The binder covers a surface formed by β-strands, a neighbouring helix and adjoining loops of its target, a type II toxin-antitoxin system HicB family antitoxin from an unclassified Frankia. It is a 93-residue minibinder that meets this surface with two helices.

Target sequence: MTTTTRAVYRVNITRERDAWLADVPDVPGAHTFARSLSTLQRSVREVIALMTDRADDALDVFDLDVRYEIGDSSTAVTAARQARAEAERAEHASASAIRRAVARLPTSLSVRDIAELLGISHQRVSQVRAEINKSGRAIDDGPIPASG

Starting binder: GLEVGENSVRIEARSLEDFFEAKRAAFGVMRRTPAPYIEARAVVEYPDGRRERARIEVPRENKGELFDYLFNLFRNPDFRVVLLEIRFLEEPQ

Structure prediction before any mutation:
């Protein structure tokens, strides 16, 4: 078993009229530009690999620490990205918790009562129940009636 | 346009984009040749039309310094780079 530590390169991205310019201060000669940020990300990895003498297909063996230098907006962009990442993590945790709760609640509880207990819509509860039932439950959630 | 030889790249430059095109081509040449030295020659043009030459030569392991020099040359607001040639050499000049 091989343990590896991935190199992390700082990348400073600035806006230059109609293009984005990338600078990699810790790697001499590692400058590039592109008209879109998505193309720039590929170009940055290519130039880092070239300047650090990596193979052409070794573009994903290191990480980038990207900073956007767009004037007064840079701090706000960073904060917005961080807030979005936290929200995404929280959403995944909530979805998992809801799934677990629905799976453990008594099948005698109605969808609407479960929805009230969890603070979500009854449509969401029905959706989660349907997802759980795809895992192999053959019987609906109703008991066999005792009365005649 | 861009001209690629066995051990050289030459471009009539008009913009920073042309520098990056020449740089990419130079790495293609570098992967094909073991030459231990890299030389760049540039012609710059001032607003009054006067031209001057610039030159840098480095050992291959210092290619970063050469490309930093060229990048800063292309970014200098006092003139424009109009011609760039990068050559891969067996011996220093």
């Amino acid at each position: 078993m091989t343990t590896t530590t991935r190199a992390v390169y700082r990348v400073n991205i600035t806006r230059e009229r109609d293009a984005w310019l990338a600078d990699v201060p810790d790697v001499p000669g590692a400058h590039t530009f592109a008209r879109s940020l998505s193309t720039l990300q590929r170009s940055v990895r290519e130039v880092i690999a070239l300047m650090t003498d990596r193979a052409d297909d070794a573009l994903d063996v290191f990480d980038l620490d990207v900073r956007y230098e767009i004037g007064d907006s840079s701090t706000a962009v960073t904060a917005a990205r961080q807030a979005r990442a936290e929200a995404e993590r929280a959403e995944h945790a909530s979805a998992s918790a809801i799934r677990r709760a629905v799976a453990r609640l008594p099948t005698s509880l109605s969808v609407r009562d479960i929805a009230e207990l969890l603070g979500i819509s009854h449509q969401r509860v029905s959706q989660v129940r349907a997802e759980i039932n795809k895992s192999g439950r053959a019987i609906d959630d109703g008991p066999i009636p005792a009365s005649g | 346009g861009l001209e690629v030889g066995e051990n050289s790249v030459r471009i009539e430059a008009r913009s920073l984009e042309d520098f990056f095109e020449a740089k990419r081509a130079a790495f293609g040449v570098m992967r094909r040749t073991p030459a231990p030295y890299i030389e760049a020659r540039a012609v710059v043009e001032y607003p009054d039309g006067r031209r001057e030459r610039a030159r840098i030569e480095v050992p291959r392991e210092n290619k970063g310094e050469l490309f930093d020099y060229l990048f800063n040359l292309f970014r200098n607001p006092d003139f424009r780079v109009v011609l760039l040639e990068i050559r891969f050499l067996e011996e220093p000049q």

The effect of each sequence change is inferred from modelling, so structures and outcomes alike are computed rather than measured. Each design is built on and compared with the baseline, the best design so far.

Q: What does P34G/F71Y do to the starting binder?

A: It is expected to enhance affinity and becomes the baseline. Binder position 34, in a loop, has no lasting target contact before or after. On the second helix, Tyr71 rests against target His31 as Phe71 does, but no longer reaches target Leu21. These contacts do not explain the gain.

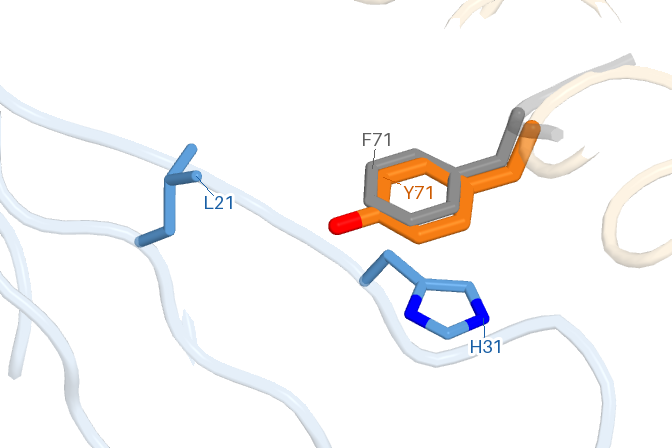
F71Y near target Leu21 and His31, with the old side chain gray, the new one orange and target residues blue. Here and below, any dashes link polar atoms that lie close in one sampled model; the text follows the consensus of the predictions, so the two can differ.

Q: How does E17R/F20L/D68K fare?

A: A large reduction in affinity is expected. On the binder's first helix, Arg17 gains a salt bridge to target Asp18 but puts a positive charge beside target Arg35, formerly Glu17's partner. Leu20 keeps Phe20's contacts with target His31, Thr32 and Phe33, though without a ring. On the second helix, Lys68 loses Asp68's hydrogen bonds to the target's Gly29 backbone and His31. Any of these could contribute.

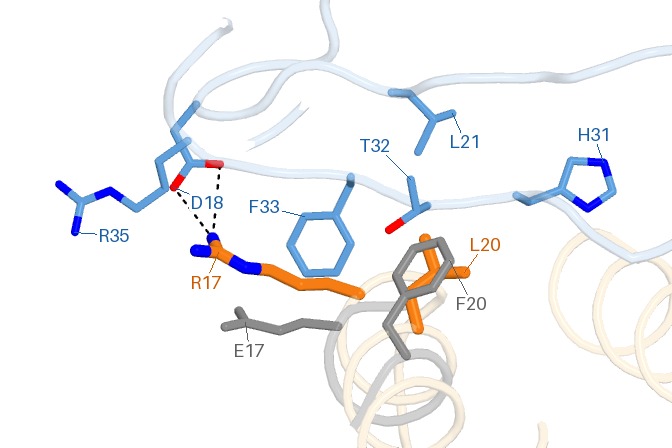
F20L and E17R with target Asp18, Leu21, His31, Thr32, Phe33 and Arg35.

Q: What happens with F27Y/Y71R?

A: Predicted affinity is essentially unchanged, so the baseline stands. Binder Tyr27 lies against Val47 and Leu50 of the target helix, whereas Phe27 meets Leu50 and Met51. Binder Arg71 stays against target His31 and adds a salt bridge to target Asp23. Arginine's flat, charged tip may let it stand in for a ring here.

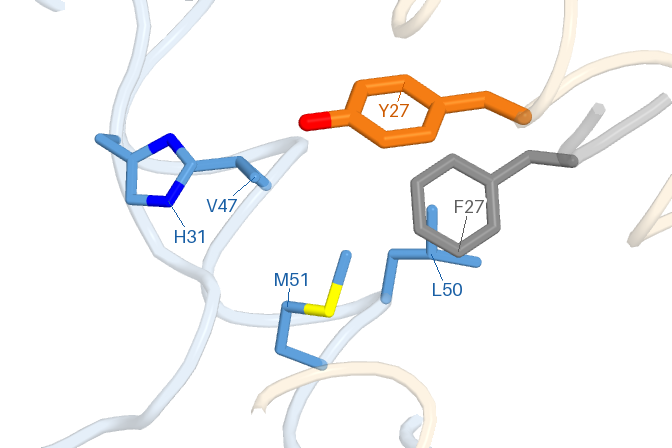
F27Y with target His31, Val47, Leu50 and Met51.

Q: And F20K/E65Q/D68N?

A: This design is expected to reduce affinity sharply, and it docks differently. Binder Lys20 leaves the target strand for a salt bridge with target Glu46, plausibly because a charge suits Phe20's site poorly. Binder Asn68 trades Asp68's contacts for target Met51 and the His31 backbone. Binder position 65 only brushes the target either way.

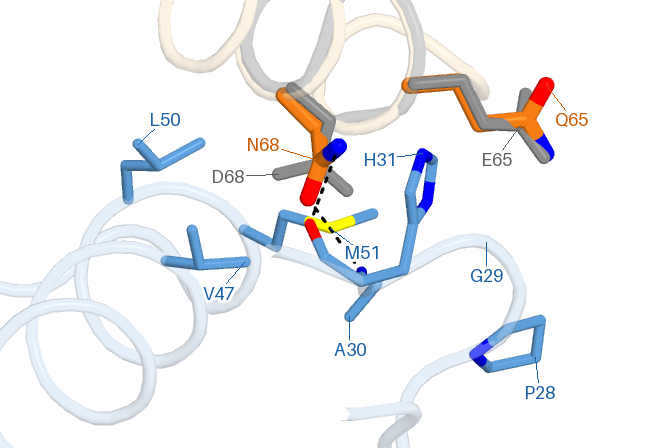
D68N and E65Q near target Pro28, Gly29, His31 and Met51, with the old binder laid onto the new pose.

Q: What is the effect of L16I/K23M/F67M/R75Q?

A: Affinity is expected to fall. Binder Met23 cannot make Lys23's hydrogen bonds to the backbone of target Gly29 and His31, and Gln75 gives up Arg75's salt bridge to target Glu16. Binder Met67 keeps Phe67's contact with target Met51 and adds Gly29, while Ile16 loses a faint touch on target Leu21. The lost polar links and the missing ring are all possible causes.

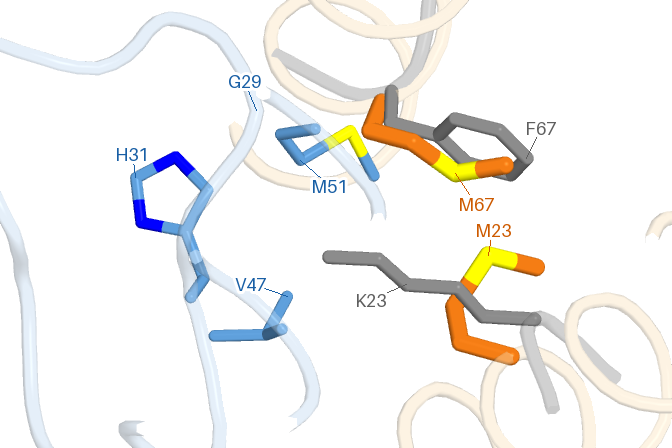
F67M and K23M with target Gly29, His31, Val47 and Met51.

Q: How does F20Q/F27L/F67L/R75N compare?

A: It is expected to reduce affinity greatly, and no reliable binding arrangement emerges. The binder loses the rings that meet the target strand (Phe20) and helix (Phe27 and Phe67), along with Arg75's salt bridge. Their separate costs cannot be told apart.

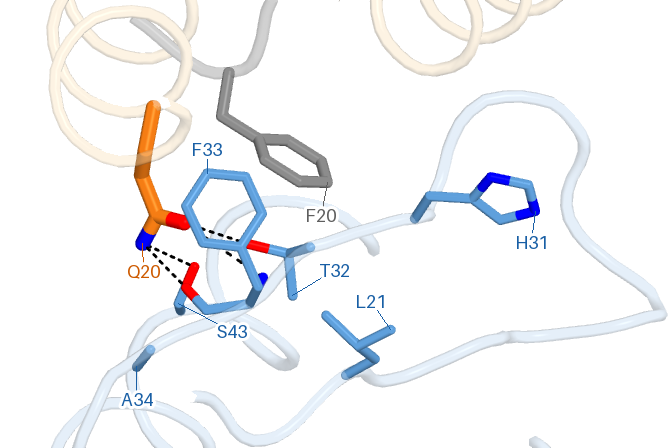
F20Q with target Leu21, His31, Thr32, Phe33 and nearby residues.

Q: What comes of F67Y/R75N?

A: Reduced affinity is expected. Binder Tyr67 still leans on target Met51, but brings a hydroxyl to a greasy contact. Binder Asn75, short and neutral, no longer pairs with target Glu16. Either change could be responsible.

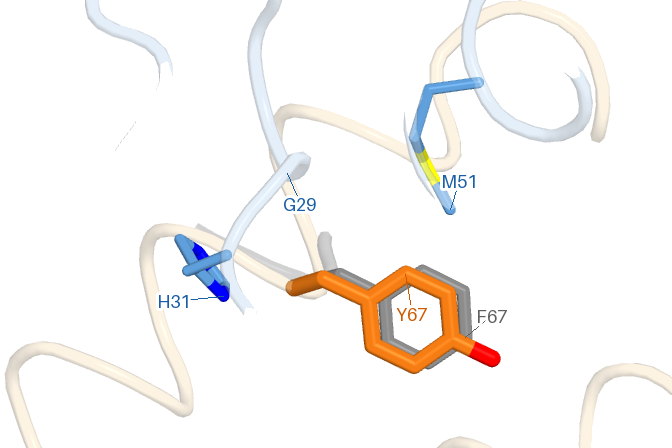
F67Y with target Gly29, His31 and Met51.

Q: What about F27Y/G28R/Y71F/F79Y?

A: These mutations are expected to reduce affinity. Binder Tyr27 holds target Leu50 but not Met51, and the restored Phe71 regains target Leu21. Binder Arg28 and Tyr79, like the residues they replace, make no steady contact. The small shifts offer no clear explanation.

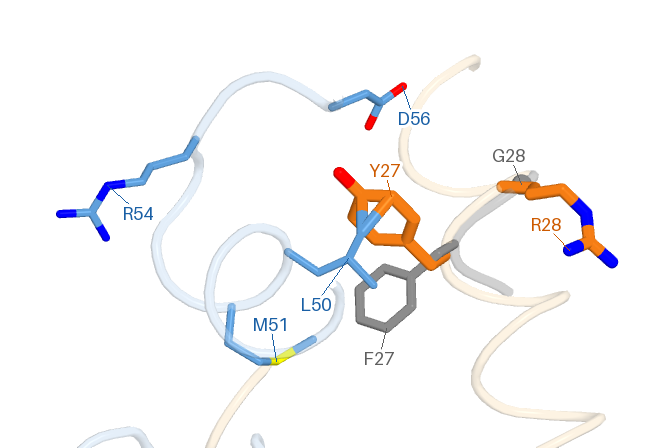
F27Y and G28R with target Leu50, Met51, Arg54 and Asp56.

Q: What does F20L/F67I do?

A: A steep drop in affinity is expected, and the binder shifts. Its Leu20 leaves target His31 and only grazes Thr32, Phe33 and their neighbours, although Ile67 still meets target Met51. Binder Lys23 and Gly64 lose their hydrogen bonds to the target's Gly29 backbone. Broad, flat rings may seat the helices better than branched side chains do.

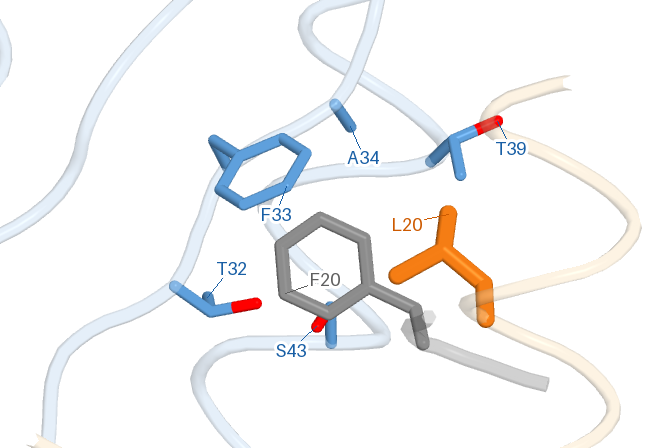
F20L near target Thr32, Phe33, Ala34, Thr39 and Ser43, with the old binder laid onto the new pose.

Q: How does E17L/K23R/N72F turn out?

A: Enhanced affinity is expected, and all three mutations carry forward. Binder Leu17 gives up the salt bridge to target Arg35 but offers a nonpolar partner to target Phe33. Binder Arg23 keeps the backbone hydrogen bonds to target Gly29 and His31. On the second helix, Phe72 reaches target His31, which Asn72 does not. Added hydrophobic contact is a plausible source of the gain.

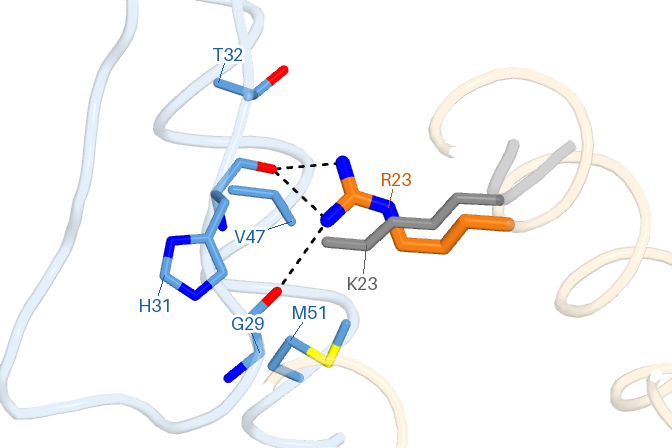
K23R with target Gly29, His31, Thr32, Val47 and Met51.

Q: What follows from R31V/K63A/Y71G?

A: Affinity is expected to fall heavily, and the binder cannot be placed with confidence. The mutations remove the side chains that form salt bridges from binder Arg31 to target Asp56 and from Lys63 to target Asp53. They also strip away Tyr71, which lies against target His31 and, in this baseline, hydrogen-bonds to Asp23. The small replacements probably cannot span those gaps.

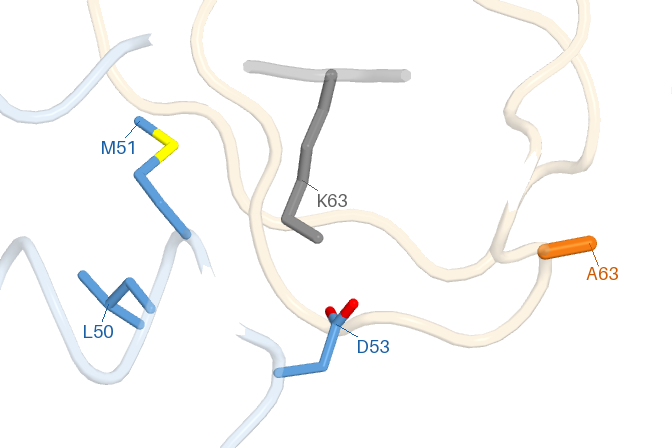
K63A near target Leu50, Met51 and Asp53, with the variant laid onto the earlier design's pose.

Q: How does F19Y/F27G/A54V/F79Y perform?

A: The combination is expected to enhance affinity and becomes the baseline. Binder Gly27 gives up Phe27's contact with target Met51 and only skims Leu50, while positions 19, 54 and 79 have no steady target contact. Elsewhere, binder Phe20 gains target Leu21, and Arg23 exchanges target Gly29 for Thr32 and Val47. Removing the ring may let the first helix settle differently, but no design isolates that mutation.

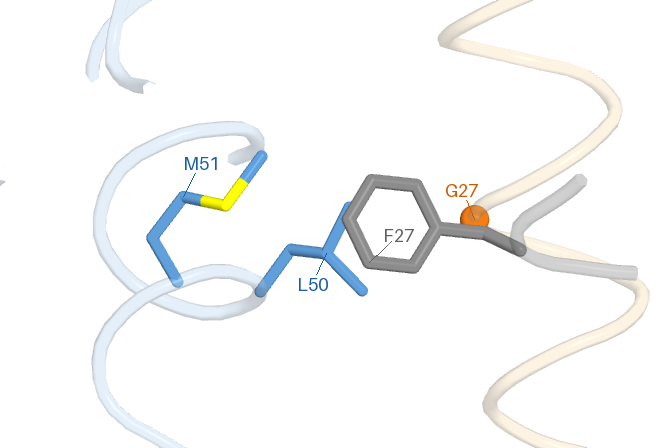
F27G with target Leu50 and Met51.

Q: What is the result of E65A/D68P?

A: It is expected to reduce affinity substantially. Binder Pro68 touches target Pro28 and Gly29 but cannot make Asp68's hydrogen bonds, and proline may also distort the helix. Binder Gly64 loses its backbone bond to target Gly29, and Phe72 leaves target His31. Binder Ala65 forfeits only a glancing contact, so position 68 is the likelier cause.

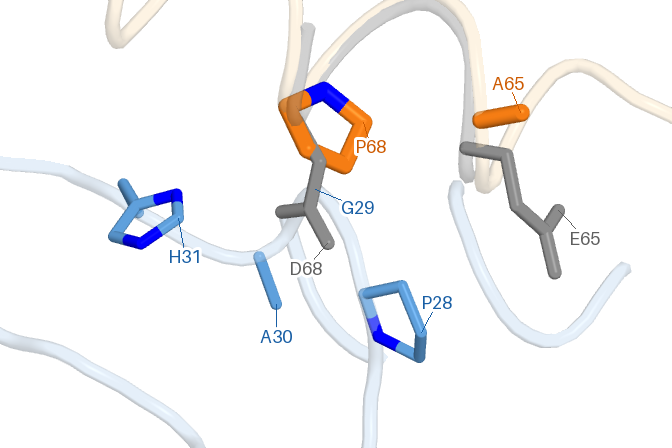
D68P and E65A with target Pro28, Gly29, Ala30 and His31.

Q: And F20E/R31K/K63R/F67I?

A: Affinity is expected to drop a long way, with no dependable docked structure. Binder Glu20 puts a charge where a ring meets target Leu21 and Phe33, and Ile67 removes the ring beside target Met51. The swaps at binder positions 31 and 63 preserve positive charge near target Asp56 and Asp53, so the lost rings are the stronger suspects.

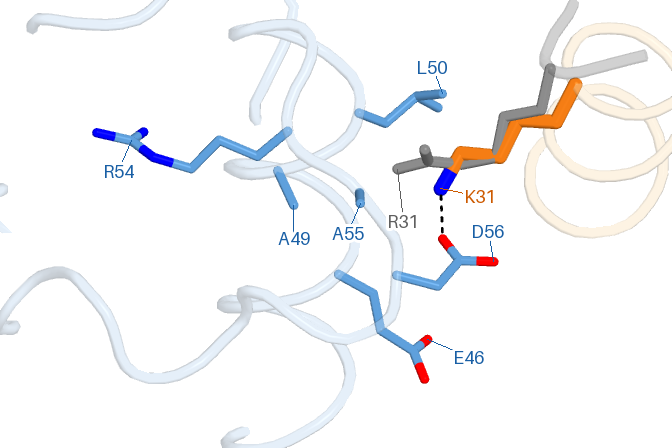
R31K with target Glu46, Leu50, Arg54, Asp56 and nearby residues.

Q: What does R23K/F67K bring?

A: It is expected to reduce affinity severely, and the binder's position becomes uncertain. Lysine replaces binder Arg23, which meets target His31, Thr32 and Val47, but earlier baselines dock with Lys23. That points toward binder Lys67, a charge in place of the ring against nonpolar target Met51.

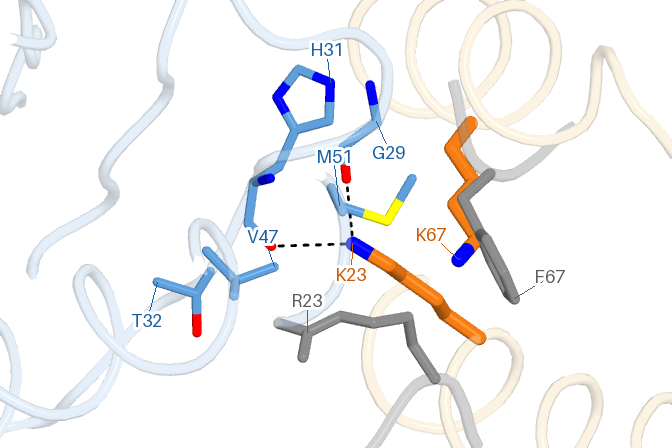
R23K and F67K with target Gly29, His31, Thr32, Val47 and Met51.

Q: How does R23S/R24K/R31K/Y71R fare?

A: Little change in affinity is expected, and the baseline stays. Binder Ser23 loses Arg23's contacts, and Lys31 only loosely approaches target Leu50 and Asp56, which Arg31 presses against. Binder Lys24 trades the salt bridge with target Glu46 for hydrogen bonds to Ser43 and the Phe33 backbone. Binder Arg71 again pairs with target Asp23, though Asp68 and Phe72 lose their links to target His31. Gains and losses may roughly cancel.

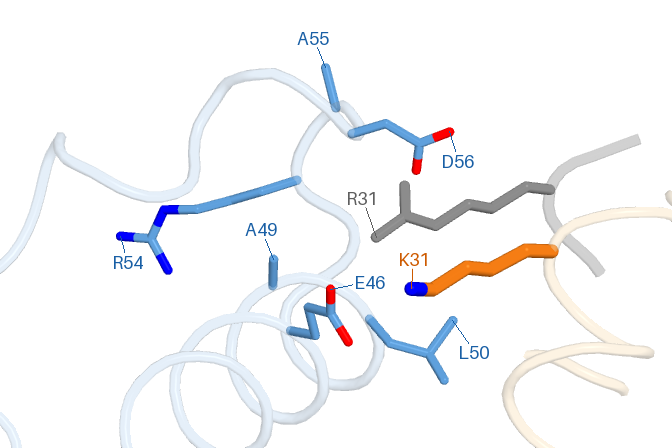
R31K beside target Glu46, Ala49, Leu50, Arg54, Ala55 and Asp56.

Q: What happens with F20M/Y71H?

A: The pair is expected to reduce affinity. Binder Met20 keeps target His31, Thr32 and Phe33 but loses Leu21, while the new histidine at binder position 71 still meets target His31. Binder Leu17 leaves target Phe33, and Arg23 swaps its bonds to target His31 and Thr32 for the Gly29 backbone. Flexible methionine may fill the site less well than phenylalanine, though the histidine could also contribute.

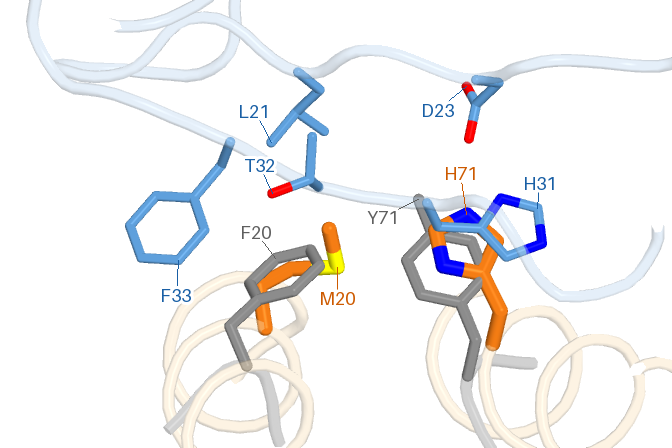
F20M and Y71H with target Leu21, Asp23, His31, Thr32 and Phe33.

Q: What is the effect of R23Y/G27Y/R31Y/D68T?

A: Lower affinity is expected. The new binder tyrosines spread over the target helix, with Tyr23 on Val47 and Met51, Tyr27 on Val47 and Leu50, and Tyr31 on Leu50. However, binder Thr68 keeps only the bond to target Gly29, Arg24 loses target Glu46, and Phe67 and Phe72 lose their target contacts. The added bulk may crowd out existing interactions.

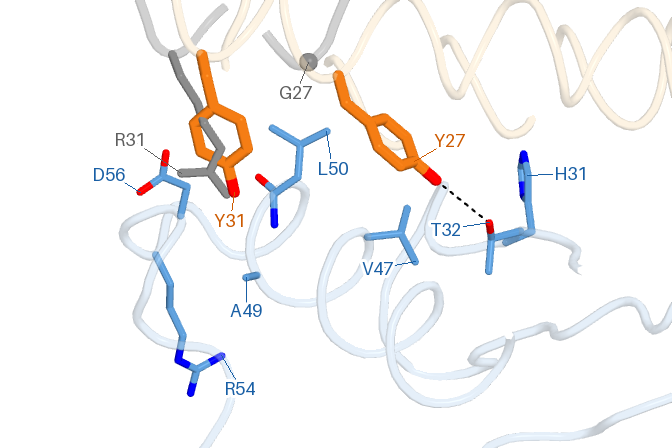
R31Y and G27Y with target Val47, Leu50, Arg54, Asp56 and nearby residues.

The best design overall combines P34G/F71Y, E17L/K23R/N72F and F19Y/F27G/A54V/F79Y. It has a confidently modelled interface and is expected to enhance affinity greatly over the starting binder.

Final binder: GLEVGENSVRIEARSLLDYFEARRAAGGVMRRTGAPYIEARAVVEYPDGRRERVRIEVPRENKGELFDYLYFLFRNPDYRVVLLEIRFLEEPQ

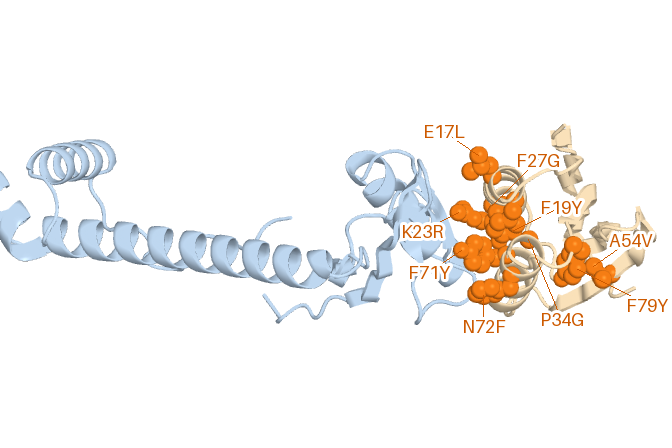
The whole final complex, with the target pale blue, the binder pale orange and side chains that differ from the start as orange spheres.

Q: What does this target want from a binder?

A: The predictions favor binder Phe20 across target Leu21, His31, Thr32 and Phe33, Phe67 against target Met51, and Asp68 hydrogen-bonded to target Gly29 and His31. Every design that replaces one of these has lower predicted affinity, although always alongside other mutations. The same holds for binder Lys63 and Arg75, which pair with target Asp53 and Glu16.

Around this core, the predictions favor binder Leu17 on target Phe33, with Tyr71 and Phe72 at target His31. Arginine also appears acceptable at binder position 71, where it reaches target Asp23. Binder arginines 23, 24 and 31 supply polar links but seem replaceable in the right combination, and position 27 needs no side chain. The changes to avoid are charged or aliphatic residues at binder positions 20 and 67, proline at 68, stripping the side chains at 31, 63 and 71 together, and probably crowding the target helix with extra rings.